# Fitting a helical minibinder to ParE

The site on Chryseobacterium plasmid stabilization system protein ParE posed a problem of mixed chemistry. Its aromatic and aliphatic side chains lay among charged ones, so a binder had to cover a greasy, mostly helical surface while leaving the charges solvated or paired. All structures and binding effects described here were predicted by computation, and none was measured.

Target sequence: MKKVVWSVKAQKNYRDNLLYLKEFWTKKEIKKFMKAVDTAVVNISQNPYIGSAYEENIHYRKYLIVEQIYLYYRLTEKDEILLASFWNNYQNPEKLKKFLP

Starting binder, 65 residues: QKFLVSPAAQRRFINRLKRAVKRLGNDDDEFVEFLARFFFKNFQEMSKQELRRLFDFLVELLQPN

Co-folded model of the target and the binder:
């Protein structure tokens, strides 16, 4: 399994997403989201190519966590997985390019 | 300065969090523990300031709507 590193942006994005979801989702839905993130991290650590390539920058891959929220990640030169951002599909895709390291 | 948060420190944090959110109306100890342990699993080293911010964030997240 490869080592997984959370970027500062991914950490902030994750917290911001949870606070946003609290406003609109039930506790059950939030729990499902968090469990899906745990599963995604394990799956990506076991197979870094499990996500699909991000067309705007092929060095990044995207993994669907729950409806409309993707985790963007890449392999680093140290052969580690960098979790880069959580992104809601309704957000502006041009801003996503700026948030990826 | 970041440091590894020991299992004992994690337990004290979680117990303190359970009491705080219970006063706000959240009795779901299992969910409180699930959230806190997720963050300790994924962010094993924290400064004192980061740990305080995590506590405040979890209280905000876990308080009833």
């Amino acid at each position: 399994m490869k080592k997984v590193v959370w970027s500062v942006k991914a950490q902030k994005n994750y917290r911001d997403n949870l606070l946003y979801l609290k406003e609109f989702w039930t506790k059950k839905e939030i729990k499902k989201f968090m469990k899906a993130v745990d599963t995604a991290v394990v799956n990506i650590s076991q197979n870094p190519y499990i996500g699909s390539a991000y067309e705007e920058n092929i060095h990044y891959r995207k993994y669907l966590i729950v409806e409309q929220i993707y985790l963007y990640y890449r392999l680093t030169e140290k052969d580690e997985i960098l979790l880069a951002s959580f992104w809601n599909n309704y957000q502006n895709p041009e801003k996503l390019k700026k948030f990826l390291p | 300065q970041k440091f590894l948060v020991s299992p004992a420190a994690q337990r004290r944090f979680i117990n303190r969090l359970k009491r705080a959110v219970k006063r706000l109306g959240n009795d779901d100890d299992e969910f409180v523990e699930f959230l806190a342990r997720f963050f300790f699993k994924n962010f094993q080293e924290m400064s004192k300031q980061e740990l305080r911010r995590l506590f405040d964030f979890l209280v905000e997240l876990l308080q009833p709507n």

The binder approached through helices 2 and 3 and the adjoining loops. Each variant was compared with the parent sequence, meaning the best design up to that point, and its replacements were carried forward only if it became the new parent.

## Helix 2 and the following loop

The first variant, F31->Y + N42->Y, altered both ends of helix 2. Binder F31 had rested against target K27 and K31, while N42 touched and hydrogen-bonded to target W6. The pair was predicted to be very helpful, and this variant became the parent sequence. Y31 stayed against target K27, and Y42 spread over target W6, D38 and V41, hydrogen-bonding to D38. That broader coverage may have contributed, although neither tyrosine was introduced alone.

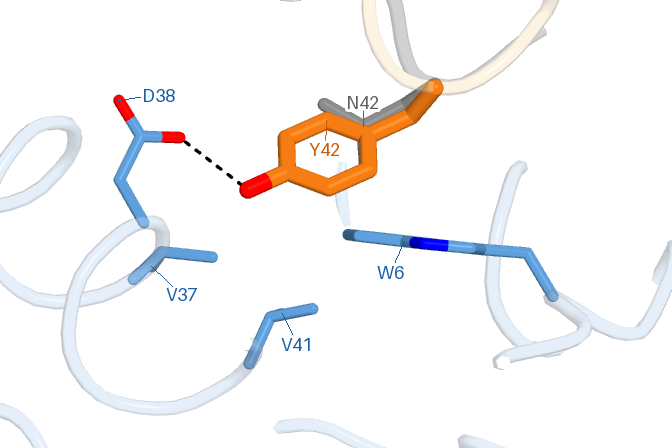
N42->Y is shown with the old side chain gray, the new one orange, and target W6, V37, D38 and V41 blue. Here and below, any dashes link polar atoms that lie close in one sampled model; the text goes by what most predictions agree on, which may be fewer bonds.

Q44->P changed a loop residue that had no lasting contact with ParE. It was predicted to be harmless but brought no gain, so the parent stood. Proline made no steady contact either, and the loop apparently tolerated its restricted backbone.

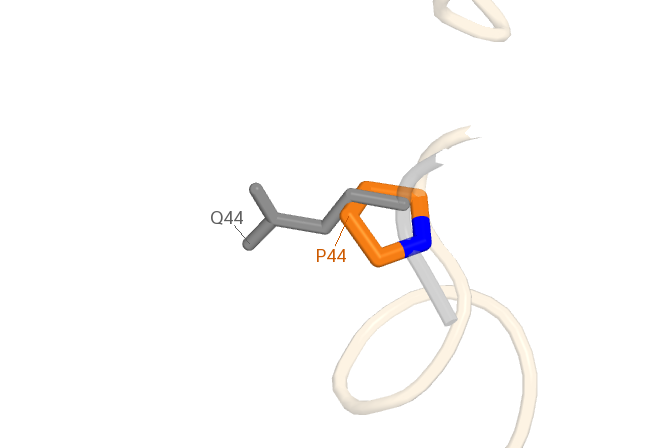
Q44->P is shown with no target residue close enough to draw.

E30->K + L35->S + K41->M lay within helix 2. Binder E30 had no regular target partner, L35 touched target M34, and K41 formed a salt bridge with target D38. The combination was predicted to be very harmful. No reliable binding arrangement emerged, perhaps because a nonpolar contact and a charge pair were removed together.

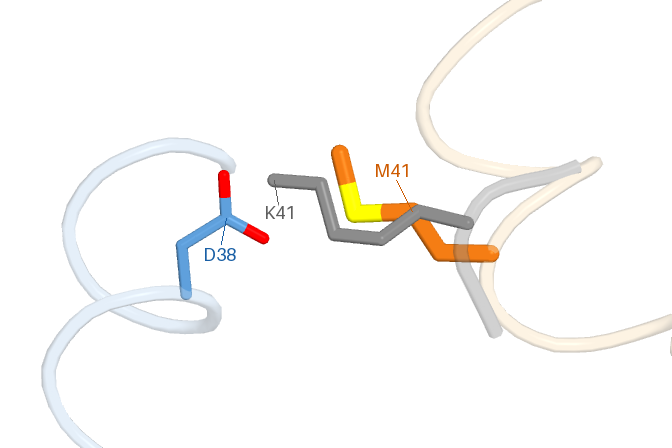
K41->M is shown near target D38, with the variant laid onto the parent's pose.

## Across helices 2 and 3 and the tail

In Y42->R + F57->V + Q63->R, the outgoing tyrosine had covered target W6, D38 and V41. F57 in helix 3 had lain against target R15, L18 and L19, and Q63 in the tail had made a backbone hydrogen bond to target K22. These replacements were predicted to be strongly harmful. The binder could not be placed with confidence, and the loss of two aromatic surfaces was one plausible cause.

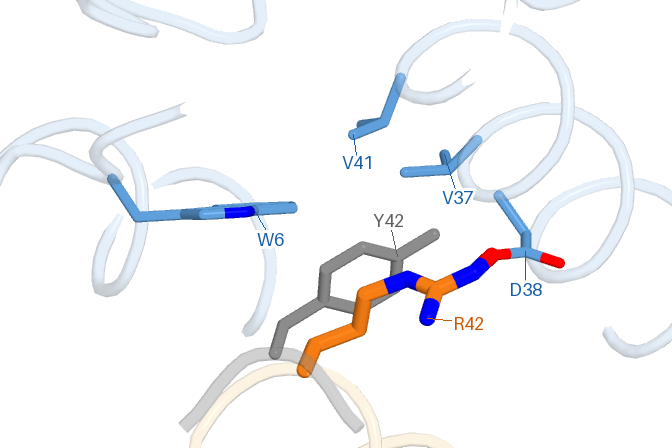
Y42->R appears beside target W6, V37, D38 and V41.

K41->T + F57->L + L61->M changed the lysine paired with target D38 and two helix 3 residues that together covered target R15, L18, L19 and K22. This variant was also predicted to be very harmful, and its pose was uncertain. Leucine and methionine preserved hydrophobicity, so shape may have mattered, though the missing lysine charge offered another explanation.

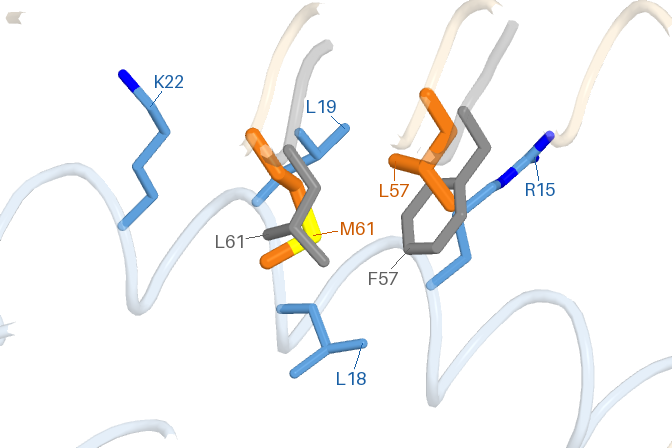
L61->M and F57->L appear with target R15, L18, L19 and K22.

Y31->E + E60->Q + N65->Q involved binder residues that had touched target K27, L19 and K22, respectively, with N65 also supplying hydrogen bonds. The effect was predicted to be severely harmful. Glutamate can pair with lysine but lacks a ring's broad surface; without a dependable model of the complex, that explanation remained tentative.

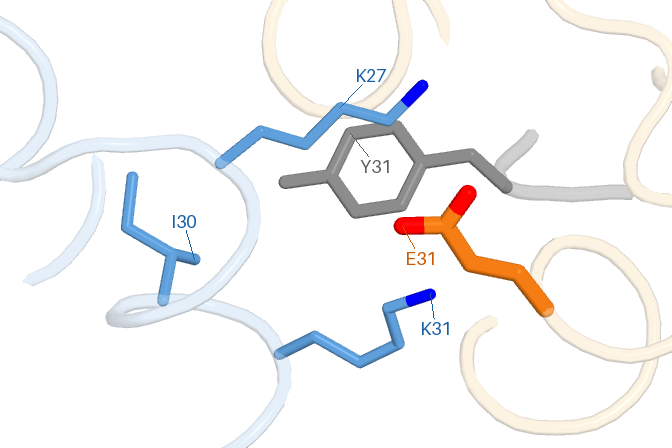
Y31->E is drawn with target K27, I30 and K31.

K41->Y replaced only the salt-bridge partner of target D38. It was predicted to be harmless, about level with the parent, and was not retained. Tyrosine merely grazed D38, while binder F39 gained contact with target R15. The salt bridge therefore seemed dispensable, at least with tyrosine in its place.

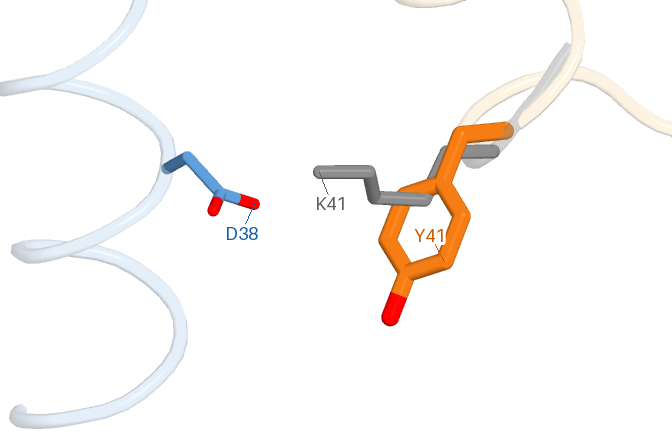
K41->Y is drawn beside target D38.

Next came Y31->Q + K41->R + P64->Q. Binder Y31 had leaned on target K27, K41 had paired with target D38, and P64 in the tail had brushed target K22. Together the replacements were predicted to be very harmful. No trustworthy pose was available to explain this, but since arginine conserved the charge, the lost ring or a more flexible tail seemed likelier causes.

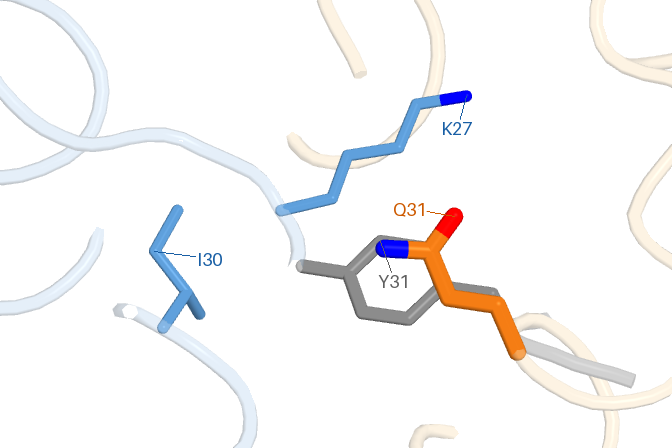
Y31->Q is shown with target K27 and I30.

F34->Y + L62->E changed a helix 2 ring lying across target K31, M34 and K35, and a helix 3 leucine at the fringe of target K22. The pair was predicted to be strongly harmful. Y34 kept the same neighbours and E62 formed a salt bridge with target K27, but binder D28 lost its own bridge to K27 and Y42 lost its packing against target D38. The new charge pair may simply have displaced an existing one.

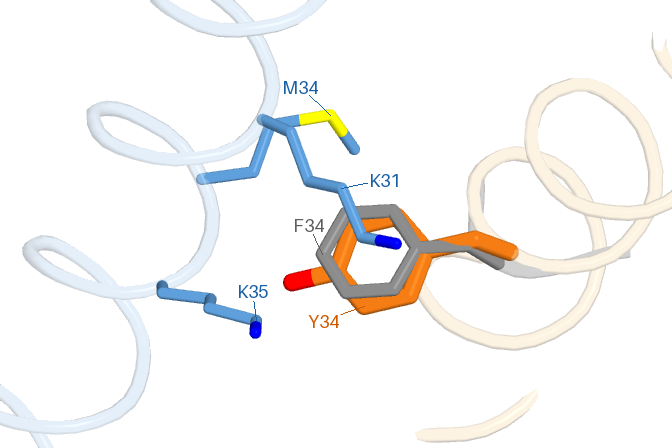
F34->Y appears among target K31, M34 and K35.

F57->Y + E60->W enlarged two helix 3 residues, the first touching target R15, L18 and L19 and the second L19 alone. Predicted to be very harmful, this variant had no well-defined placement on ParE. Burial of a hydroxyl or crowding by the indole could have been responsible.

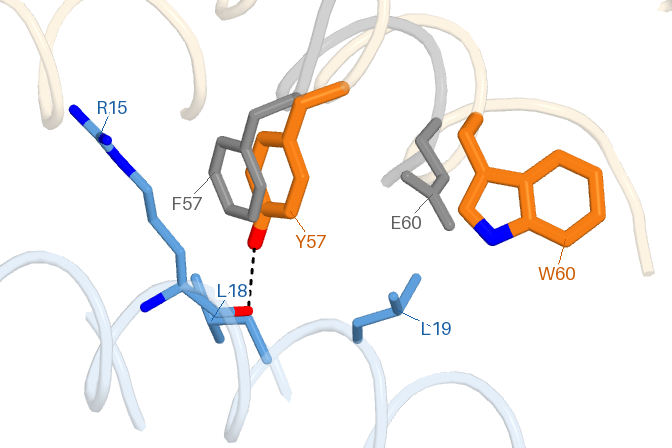
F57->Y and E60->W appear with target R15, L18 and L19.

In F34->G + F43->W + E60->A, binder F34 had covered target K31, M34 and K35, loop residue F43 had met target W6 and Q11, and E60 had touched target L19. The set was predicted to be harmful. W43 kept both partners and added a hydrogen bond to Q11, but G34 lost steady contact and A60 only skimmed target L19 and K22. Lost packing and glycine's poor helix propensity probably outweighed any benefit.

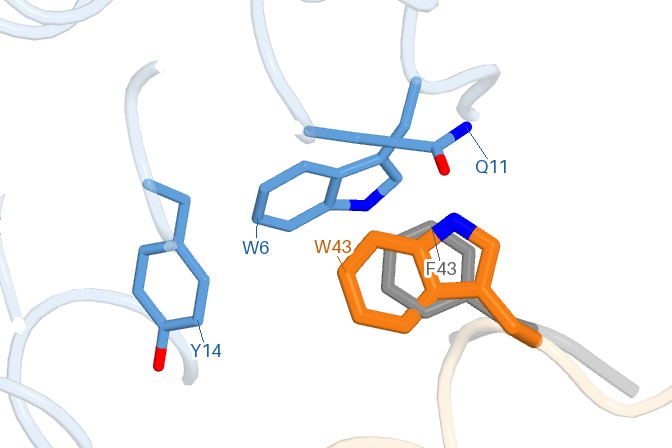
F43->W is drawn with target W6, Q11 and Y14.

## The face of helix 2 and its surroundings

K22->R + Y31->F + R37->S changed the tyrosine against target K27, along with the binder's own K22 in helix 1 and R37 in helix 2, neither in steady contact with ParE. This too was predicted to be harmful. F31 touched target K27 and I30, and the other two positions stayed uninvolved. The contacts did not explain the decline.

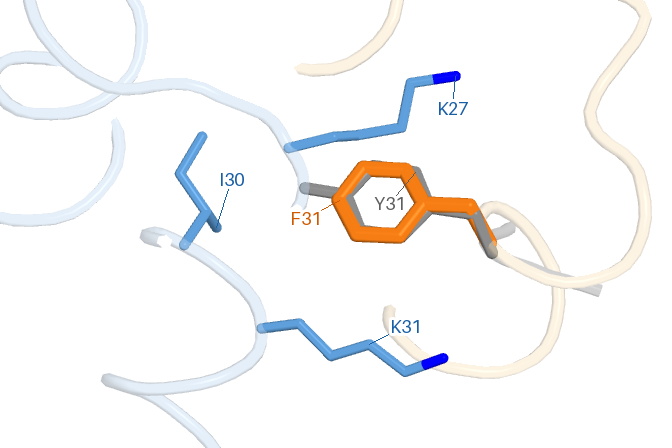
Y31->F is shown beside target K27, I30 and K31.

L35->V + Y42->N + R53->D shortened the residue on target M34, restored asparagine where tyrosine had covered target W6, D38 and V41, and reversed a helix 3 charge with no steady target partner. The variant was predicted to be helpful and became the parent sequence. V35 still met M34, N42 touched W6 and hydrogen-bonded to D38, and D53 lightly contacted target R15. A more favorable charge near R15 was a possible reason, but no replacement was isolated. Tyrosine at position 42 was evidently not required in this setting.

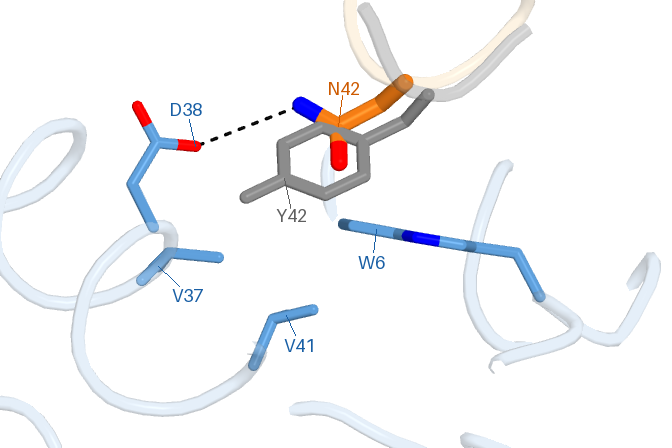
Y42->N appears with target W6, V37, D38 and V41.

F38->W enlarged the helix 2 ring surrounded by target W6, Y14, M34, V37 and D38. This single replacement was predicted to be very helpful and was carried into the new parent. Tryptophan kept those neighbours and added hydrogen bonds to target D38 and the backbone of M34. Binder F39 gained contact with target R15 and M34, while N42 lost its packing on target W6. The indole probably suited this partly polar pocket because it combined a larger nonpolar face with an NH donor.

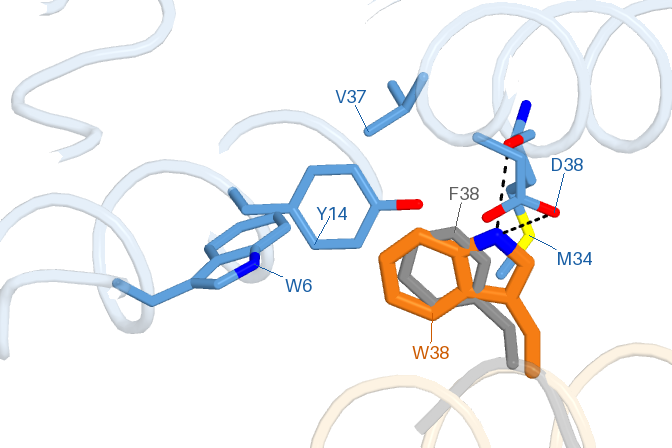
F38->W is drawn among target W6, Y14, M34, V37 and D38.

## Helix 3 and the periphery

L54->M + F57->V + L61->V lay in helix 3. Binder L54 had grazed target R15, F57 had covered target R15, L18 and L19, and L61 had met target L18, L19 and K22. The result was predicted to be very harmful. M54 remained marginal, V57 reached only R15, and V61 reached only L19, losing a backbone hydrogen bond to K22. The valines were probably too short to cover L18.

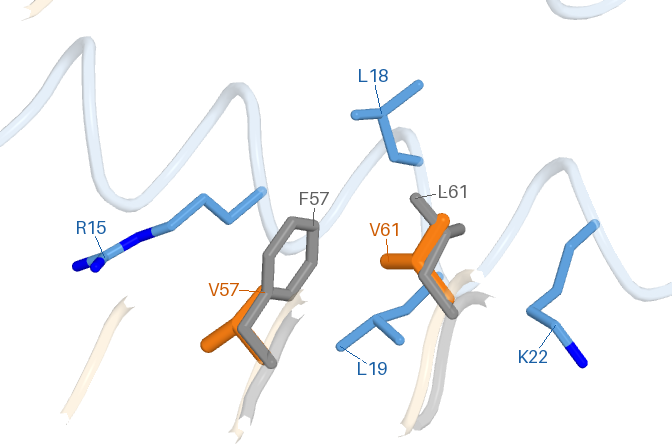
L61->V and F57->V are shown with target R15, L18, L19 and K22.

K41->R + F43->K + F57->Q replaced the partner of target D38, the ring on target W6 and Q11, and the ring on target R15, L18 and L19. It was predicted to be strongly harmful. R41 preserved the salt bridge, but K43 had no lasting contact and Q57 engaged only R15, with a hydrogen bond. Binder N42 traded its bond to D38 for packing on W6, and Y31 lost a contact with target K31. Polar side chains seemed poor substitutes for the two rings.

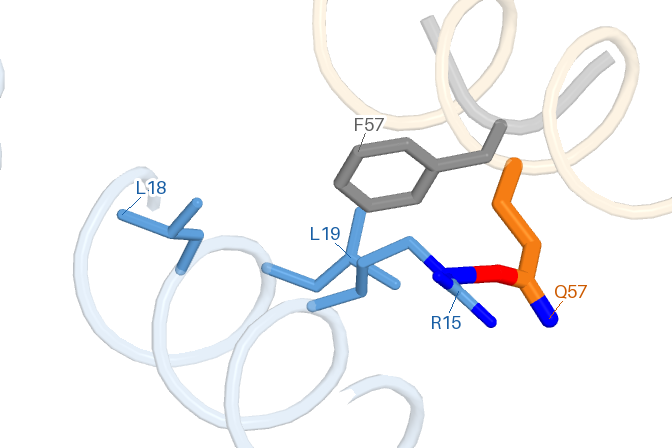
F57->Q appears beside target R15, L18 and L19.

Y31->F + Q63->K + N65->Q altered the ring that lay on target K27 and K31 in this parent, and two tail residues hydrogen-bonded to target K22. These changes were predicted to be harmful. F31 touched target K27 and I30. The tail kept its backbone-mediated bonds and binder E60 gained one to K22, but Q65 packed against that lysine without asparagine's additional hydrogen bond. Both variants carrying Y31->F fared worse, which suggested, without isolating, a preference for tyrosine.

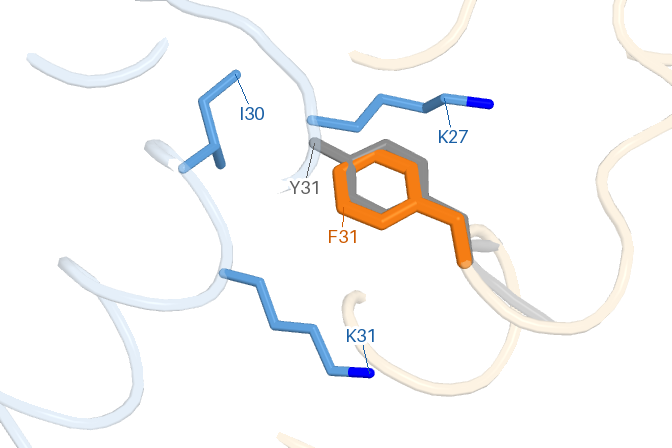
Y31->F is drawn near target K27, I30 and K31.

Q10->R changed a helix 1 residue away from the interface. It was predicted to be harmless, with no advantage over the parent. Arginine found no steady target partner either, which probably explained the lack of effect.

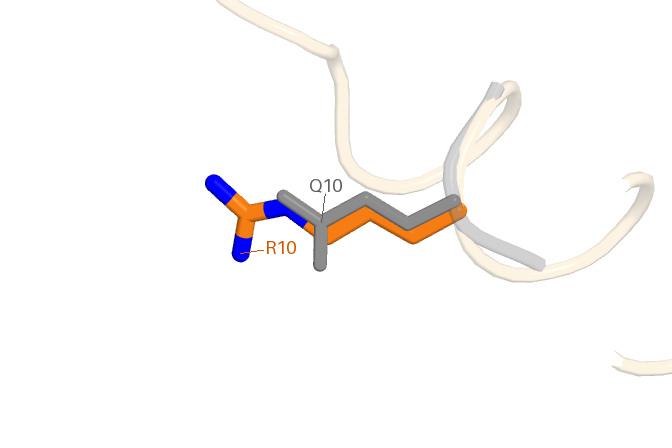
Q10->R appears with no target residue near enough to draw.

## The interface as a whole

The best design carried F31->Y + L35->V + F38->W + R53->D and was predicted to be far better than the start, with a confidently modelled interface.

Final sequence: QKFLVSPAAQRRFINRLKRAVKRLGNDDDEYVEFVARWFFKNFQEMSKQELRDLFDFLVELLQPN

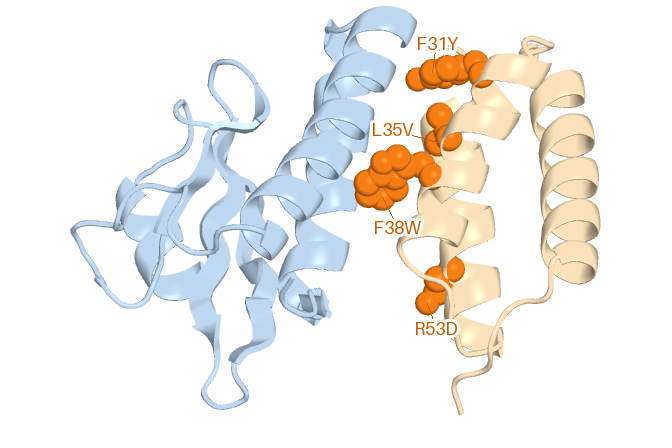
The final complex is shown with the target pale blue, the binder pale orange, and side chains that differ from the start as orange spheres.

The predictions favored an aromatic face on binder helix 2, with the clearest evidence for W38, which offered both bulk and a hydrogen-bond donor. Around it, the best design placed F34, F39 and F43 on nonpolar surface, a small aliphatic V35 on target M34, and Y31 against target K27 and K31. On helix 3, the predictions favored large hydrophobic residues, F57 and L61, over target L18 and L19, although these were only ever replaced alongside other positions.

Polar contacts completed the modelled interface: binder D28 with target K27, K41 and N42 with target D38, and Q63 and N65 with target K22. Of these, position 41 also tolerated tyrosine. The predictions disfavored combinations that stripped rings from binder positions 31, 34, 43 or 57, put polar groups at 35 or 57, or added an acid at 62 that could compete with D28.